The starting design is a 117-residue nanobody (VHH) against damage-inducible protein DinB from Acidobacteriota.

Target sequence, possibly a single domain of the protein: MRIADTLLPEWDHELAVTRRVVERIPDEKLDWKPHEKSWTLRQLATHLVGIPGWMPMIIEKDRADLAAGDANAISSPAESRAELVRRFGEYAAAARTALAGADNATLLAPWSLRNGATTFFTMPRAGVLRGFIFSHMIHHRAQLAVYLRLLDVPVPSIYGPSADESGS

Starting nanobody: QVQLQESGGGLVQAGGSLRLSCKASGILDSIIFMTWYRQAPGKERELVALIFDSGGTRTVDSVKGRFTISRDNVQNTVYLEMNNLKPEDTAVYYCNALRFLLGEQYWGQGTQVTVSS

Backbone model:
């Protein structure tokens, strides 16, 4: 059994849920933040949407090199909800293609984060995907749902109904 | 968004010790490791040591056994304990923070370490 075949249903579900939360972002509140020590809505949403954008680089290359600029486009601040939704769709689709094509040998092989000659870490791709992509996206999506609640925006169902939405 | 302030540098005789500090402030979400670099006059900036949020560390061979990196998560401060200092350790020492999935790096202004023979 391919590891990717066990991950794809989870990916499809989590991305669909995340898209619904991103679609609720109010453009007029992008510079709002709940606390001085918190990200603005723009910053949180830009980060959340960018997480799947890493997946092709993690799966299809044996490293990312920060000195070569490998992450620069993903982190640019988004200007609107429409831009966030568009980026998320593009990143999610490219990520799904990369994941669907990954065999077990690829996912169990090492992947490295580098800055020029400096290697920060090396670990199996499957561990990078679990910790830095799947779990990390769910973590920040939960933060975004709280931001929406604080802004009086209806919160979608996530793993069941919310106060604003039945879970169908 | 992240500010890094190094301190603890100075002039020390060979064989001596110093403890460098790097205090981080601002929005620290998703910074999963911090790094000490150094740059000697006329040389390229080089990695010295790094520490993960989970406590794992890595130190380059040239300072292994002499330098130790550690972290105080309550004070958001990373330390570099430097022992048995040698003249070749003379450099400006820089703190760096990396927000991994954003590819964002932040640098301090540096602190001078001078080791006299």
């Amino acid at each position: 059994m391919r590891i990717a075949d066990t991950l794809l249903p989870e990916w499809d579900h989590e991305l669909a849920v995340t898209r619904r939360v991103v679609e609720r972002i109010p453009d007029e509140k992008l510079d709002w933040k709940p606390h001085e020590k918190s990200w603005t809505l723009r910053q949180l949403a830009t980060h959340l949407v960018g997480i799947p954008g890493w997946m092709p680089m993690i799966i299809e290359k044996d490293r990312a090199d920060l000195a070569a600029g490998d992450a620069n486009a993903i982190s640019s601040p988004a200007e609107s909800r429409a831009e966030l939704v568009r980026r998320f769709g593009e990143y999610a689709a490219a990520a799904r293609t990369a994941l669907a094509g990954a065999d077990n040998a690829t996912l169990l092989a090492p992947w490295s984060l580098r800055n020029g000659a400096t290697t920060f870490f090396t670990m199996p791709r499957a561990g990078v995907l679990r910790g830095f992509i799947f779990s990390h996206m769910i973590h920040h999506r939960a933060q975004l749902a709280v931001y929406l609640r604080l802004l009086d925006v209806p919160v979608p169902s996530i793993y069941g109904p919310s106060a604003d939405e039945s879970g169908s | 968004q992240v500010q890094l302030q190094e301190s603890g540098g100075g002039l020390v005789q060979a064989g001596g010790s110093l403890r460098l500090s790097c205090k981080a402030s601002g929005i620290l979400d998703s910074i999963i490791f911090m790094t000490w670099y150094r740059q000697a006059p006329g040389k390229e900036r080089e990695l010295v040591a790094l520490i993960f949020d989970s406590g794992g560390t890595r130190t380059v061979d040239s300072v292994k056994g002499r330098f130790t990196i550690s972290r105080d998560n309550v004070q958001n401060t990373v330390y570099l304990e430097m022992n048995n200092l040698k003249p070749e350790d003379t450099a400006v020492y820089y703190c760096n923070a990396l927000r991994f999935l954003l590819g964002e790096q932040y640098w301090g202004q540096g602190t001078q370490v001078t080791v006299s023979s």

Residues are numbered sequentially along each chain, not by an antibody scheme. All structures and changes in binding are computed, and none has been checked by experiment.

The nanobody's CDR3 sets Phe100 and Leu101 into a hydrophobic patch around target Trp54 and Phe132. CDR1 lies by target Trp39 and His140, while CDR2 and part of the framework meet the target strand running from Thr118 to Phe121. Each mutant is built on and compared with the parent sequence, the best design so far.

## Mutant 1: p.Leu102Tyr

In CDR3, Leu102 rests against target His47 and Ser75, with a backbone hydrogen bond to the latter. Tyrosine is predicted to be tolerated without benefit, so the parent sequence stands. The larger ring keeps only the His47 contact.

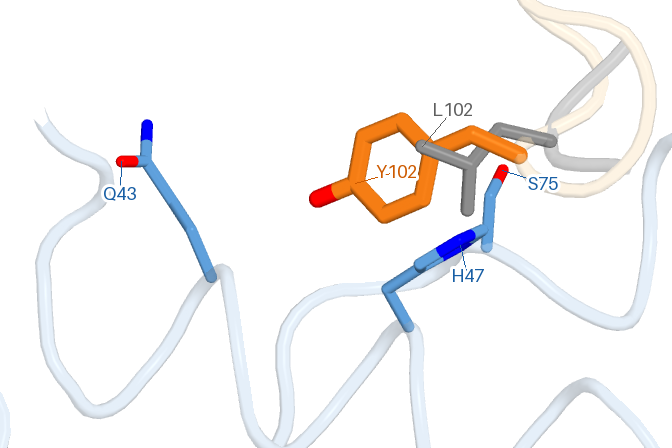
The p.Leu102Tyr site, with the old side chain in gray, the new one in orange, and target Gln43, His47 and Ser75 in blue. Here and below, any dashes link polar atoms that lie close in one sampled model; the text follows the consensus of the predictions, so the two can differ.

## Mutant 2: p.Ser30Glu

Ser30 in CDR1 hydrogen-bonds to target His140. Glutamate is expected to enhance affinity and is carried forward. It hydrogen-bonds to both His136 and His140 and lies against Trp39 and His140, although binder Ile27 loses target Ser38. The longer side chain probably brings its carboxylate within reach of both histidines, which sit a helical turn apart.

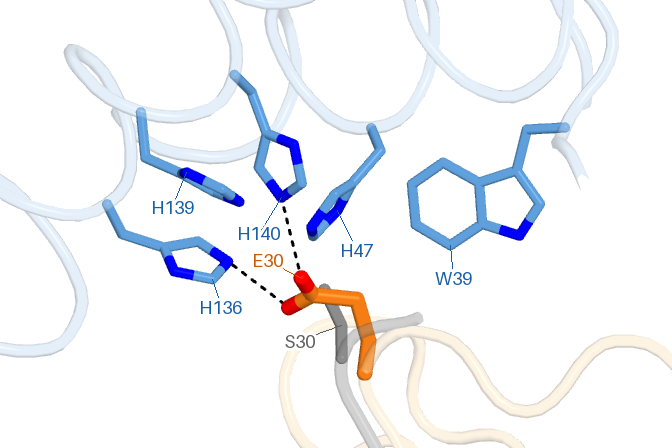
Substitution p.Ser30Glu among target Trp39, His47, His136, His139 and His140.

## Mutant 3: p.Gln105Phe

The CDR3 residue Gln105 forms a hydrogen bond with target Asn115. With phenylalanine, the design ranks about the same and is not kept. The ring meets target Leu66 and Asn115, but the hydrogen bond goes, binder Phe100 loses target Trp111, and binder Leu101 loses target Phe132. Gains and losses may cancel.

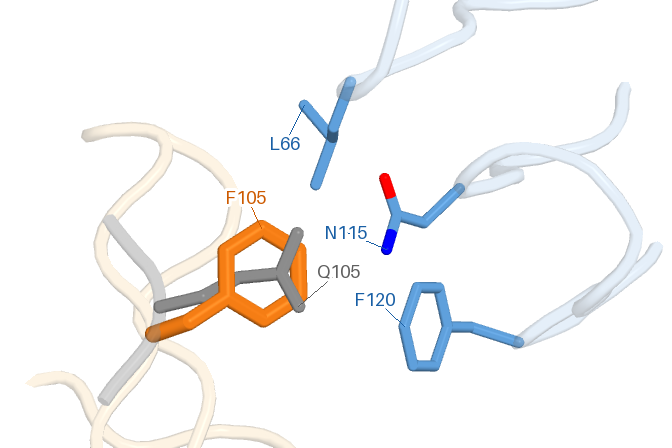
Substitution p.Gln105Phe beside target Leu66, Asn115 and Phe120.

## Mutant 4: p.Leu102Ala

Binder Leu102 now touches target Trp39 and His47 and retains its backbone bond to Ser75. Trimming it to alanine is expected neither to help nor to hurt, and leucine stays. Alanine only grazes His47 and Ser75, suggesting that leucine's bulk contributes little. Nearby, binder Glu30 gains packing against target His136, and binder Leu101 loses His47.

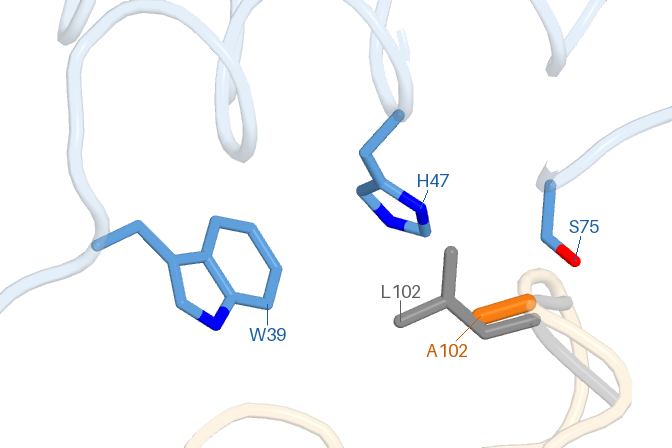
Target Trp39, His47 and Ser75 around p.Leu102Ala.

## Mutant 5: p.Leu50Ile

Leu50 in CDR2 leans on target Phe120. Its isomer isoleucine is predicted to be neutral and is not adopted. It touches the same ring, so the position of the branch seems unimportant.

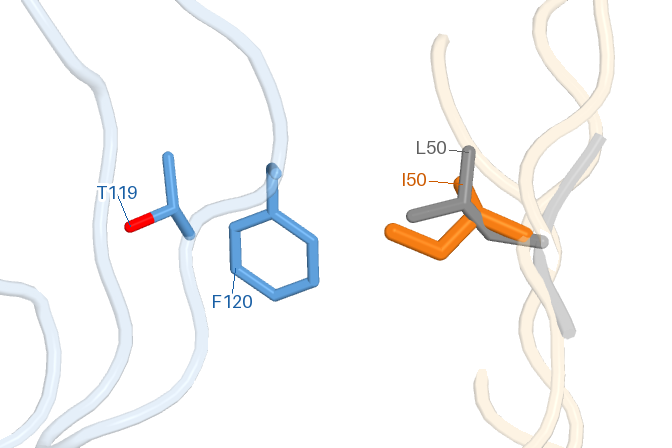
Substitution p.Leu50Ile next to target Thr119 and Phe120.

## Mutant 6: p.Leu102Thr

A small polar residue replaces the binder leucine that contacts target Trp39 and His47. The mutant ranks level with the parent sequence, which is retained. Threonine keeps His47 and the backbone bond to Ser75. Binder Glu30 exchanges its packing on Trp39 and His140 for a hydrogen bond to His47, one of several rearrangements with no apparent net effect.

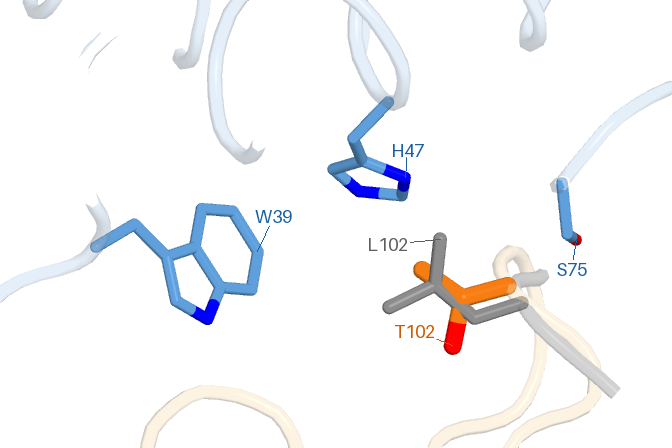
Substitution p.Leu102Thr with target Trp39, His47 and Ser75.

## Mutant 7: p.Leu102Phe

The same leucine, beside target Trp39 and His47, becomes aromatic. Predicted affinity is essentially unchanged, and the substitution is set aside. Phenylalanine reproduces leucine's contacts, including the backbone bond to Ser75, so this site appears to offer no reward for a ring.

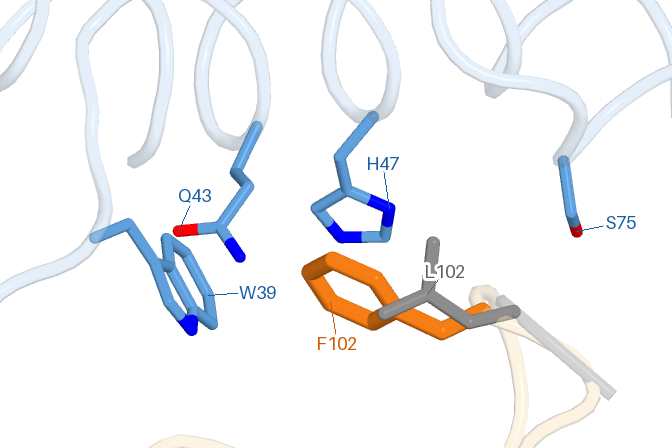
Target Trp39, Gln43, His47 and Ser75 around p.Leu102Phe.

## Mutant 8: p.Ile32Tyr

Ile32 in CDR1 sits against Phe132 on a target helix. Tyrosine is predicted to be tolerated but no better, and is not carried forward. It keeps Phe132 and both touches and hydrogen-bonds to His136. That gain may be offset as binder Phe100 loses target Trp111 and binder Gln105 loses its bond to target Asn115.

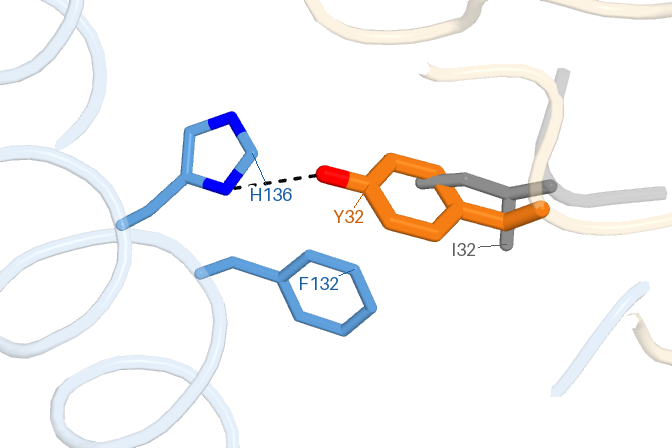
Substitution p.Ile32Tyr beside target Phe132 and His136.

## Mutant 9: p.Arg58Gly

Arg58 in CDR2 hydrogen-bonds to the backbone of target Thr119. Removing its side chain is predicted to destabilize the complex severely, so arginine stays. The mutant cannot be placed reliably on the target, leaving its contacts unknown. Loss of the link to the strand, glycine's extra flexibility, or both could be responsible.

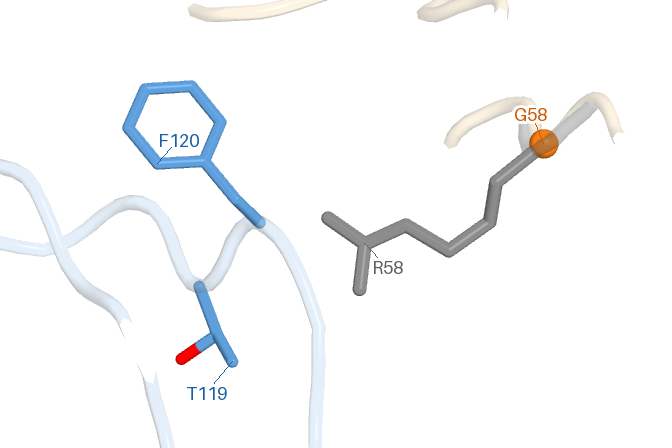
The p.Arg58Gly mutant laid onto the pose of the parent sequence, with target Thr119 and Phe120.

## Mutant 10: p.Gly55Met

Gly55, also in CDR2, has no consistent contact with the target. The methionine mutant ranks higher and becomes the parent sequence. Methionine finds no lasting partner either, so the contacts do not explain the gain.

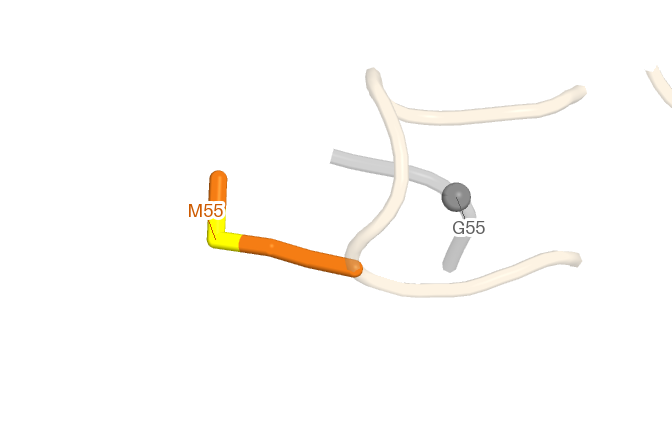
Substitution p.Gly55Met, with no target residue near enough to draw.

## Mutant 11: p.Gln105Phe

Binder Gln105, still hydrogen-bonded to target Asn115, is again replaced, now with Met55 present. This time phenylalanine is predicted to be advantageous and is kept. It reaches target Phe120 as well as Leu66 and Asn115, and the nanobody shifts position. Binder Phe33 moves from target Phe120 to Met123 and Phe132. In the framework, Tyr37 switches its hydrogen bond from target Thr118 to the Thr119 backbone, and Leu47 leaves Thr118.

Only Met55 distinguishes this design from mutant 3, so the value of Phe105 appears to depend on it, perhaps through the altered pose.

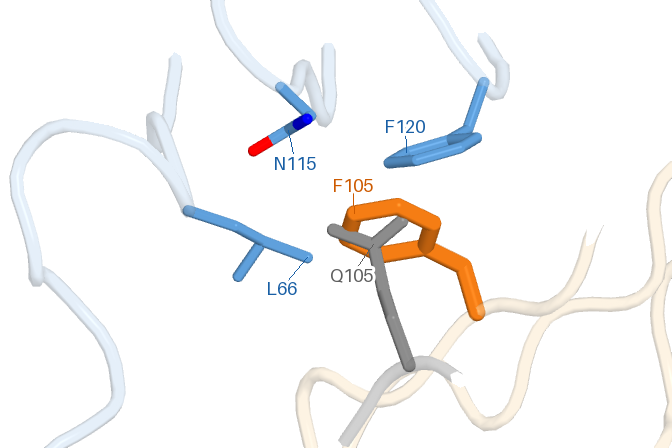
Substitution p.Gln105Phe with target Leu66, Asn115 and Phe120.

## Mutant 12: p.Ile32Glu

An acidic residue replaces binder Ile32 where it touches target Phe132. The substitution is expected to help and joins the parent sequence. Glutamate touches the same ring, leaving the gain unexplained by contacts. A favorable electrostatic effect near the target's histidines is possible, but no new hydrogen bond appears.

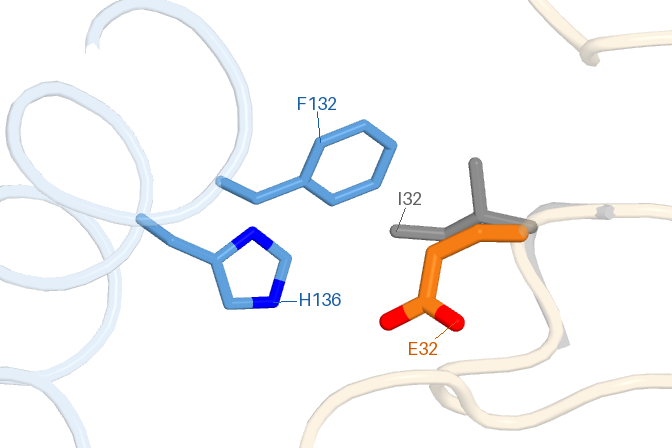
Target Phe132 and His136 near p.Ile32Glu.

## Mutant 13: p.Phe100Tyr

Phe100 in CDR3 is surrounded by target Trp54, Trp111, Leu113, Phe121, Val128 and Phe132. Adding a hydroxyl is expected to reduce affinity sharply, and the mutant is dropped. Tyrosine loses Trp54, Trp111 and Val128, and the nanobody moves, taking its Glu32 and Phe33 off target Phe132. New contacts elsewhere, such as binder Ile27 with target Lys37, do not compensate. The hydrophobic pocket probably accommodates a polar tip poorly.

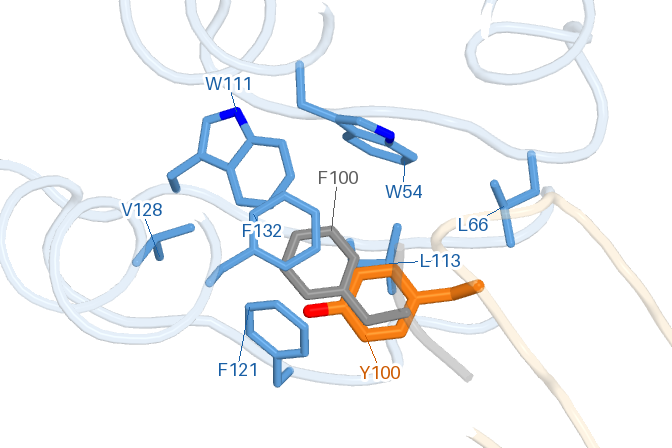
Substitution p.Phe100Tyr among target Trp54, Leu66, Trp111, Leu113, Phe121, Val128 and Phe132.

## Mutant 14: p.Phe105Val

Binder Phe105 spans target Leu66, Asn115 and Phe120. Valine ranks far lower, so phenylalanine remains. Only the Phe120 contact survives, suggesting that a hydrophobic side chain here must also be large enough to bridge the patch.

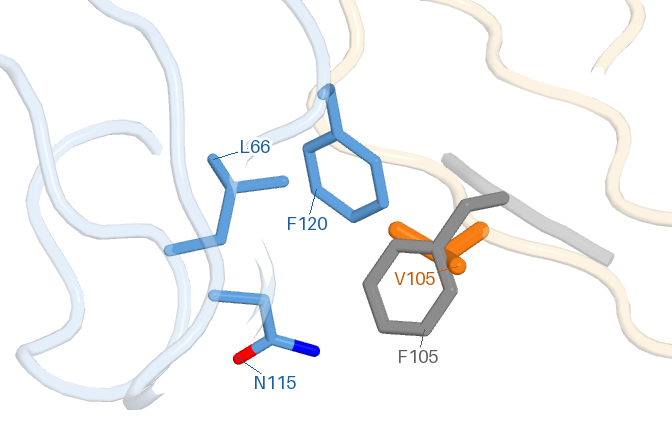
Target Leu66, Asn115 and Phe120 around p.Phe105Val.

## Mutant 15: p.Asp29Tyr

Asp29 in CDR1 just brushes Lys37 in a target loop. Tyrosine is expected to make little difference and is not kept. It lies against target Trp39 and hydrogen-bonds to it, while binder Glu30 loses its packing on target His140, possibly an even trade.

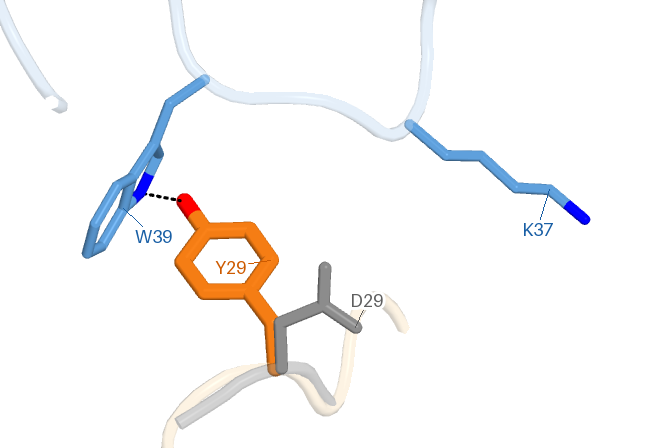
Substitution p.Asp29Tyr beside target Lys37 and Trp39.

## Mutant 16: p.Phe100Met

A flexible hydrophobic chain replaces binder Phe100 in the pocket that includes target Trp54, Val128 and Phe132. This is predicted to be highly damaging, and the parent sequence is unchanged. Methionine keeps every pocket contact except Val128, which tyrosine also loses. Hydrophobicity alone seems insufficient, and the pocket probably favors the fit of a flat, nonpolar ring.

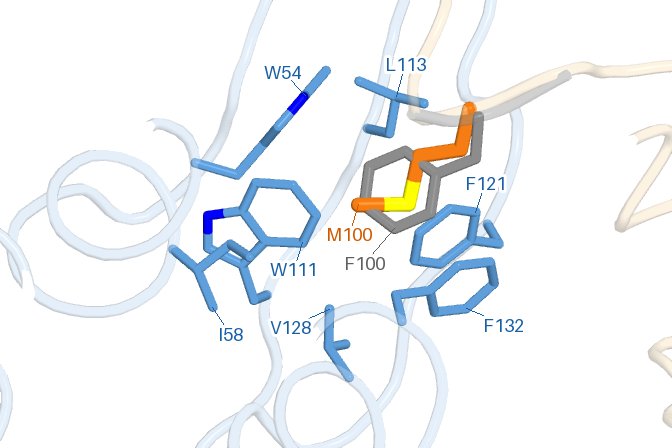
Substitution p.Phe100Met among target Trp54, Ile58, Trp111, Leu113, Phe121, Val128 and Phe132.

## The best design and what the predictions favor

The best design is p.Ser30Glu/p.Ile32Glu/p.Gly55Met/p.Gln105Phe. It ranks far higher than the starting nanobody, and its interface is predicted with confidence.

Final sequence: QVQLQESGGGLVQAGGSLRLSCKASGILDEIEFMTWYRQAPGKERELVALIFDSMGTRTVDSVKGRFTISRDNVQNTVYLEMNNLKPEDTAVYYCNALRFLLGEFYWGQGTQVTVSS

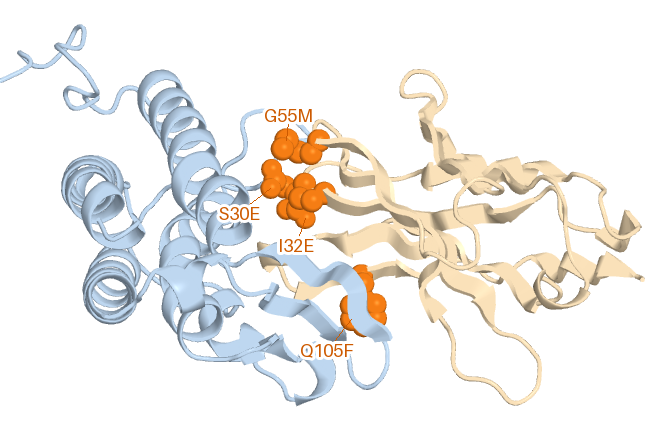
The whole final complex, with the target in pale blue, the binder in pale orange, and side chains that differ from the start as orange spheres.

The predictions favor a hydrophobic CDR3 with polar anchors beside it. Binder Phe100 fills the pocket between target Trp54, Val128 and Phe132, flanked by binder Leu98 and Leu101. Phenylalanine at binder position 105 bridges target Leu66, Asn115 and Phe120, a benefit seen only with Met55 present. The anchors are binder Glu30, reaching target His136 and His140, and binder Arg58, which bonds to the target strand's backbone, at Thr122 in the final model. Binder Met55 and Glu32 are also favored, for reasons the contacts do not reveal.

The substitutions predicted to hurt, and so to avoid, are tyrosine or methionine at binder position 100, valine at 105 and glycine at 58. Position 102 accepts small, polar and aromatic side chains with no predicted gain, and the single alternatives tried at 29 and 50 are likewise neutral.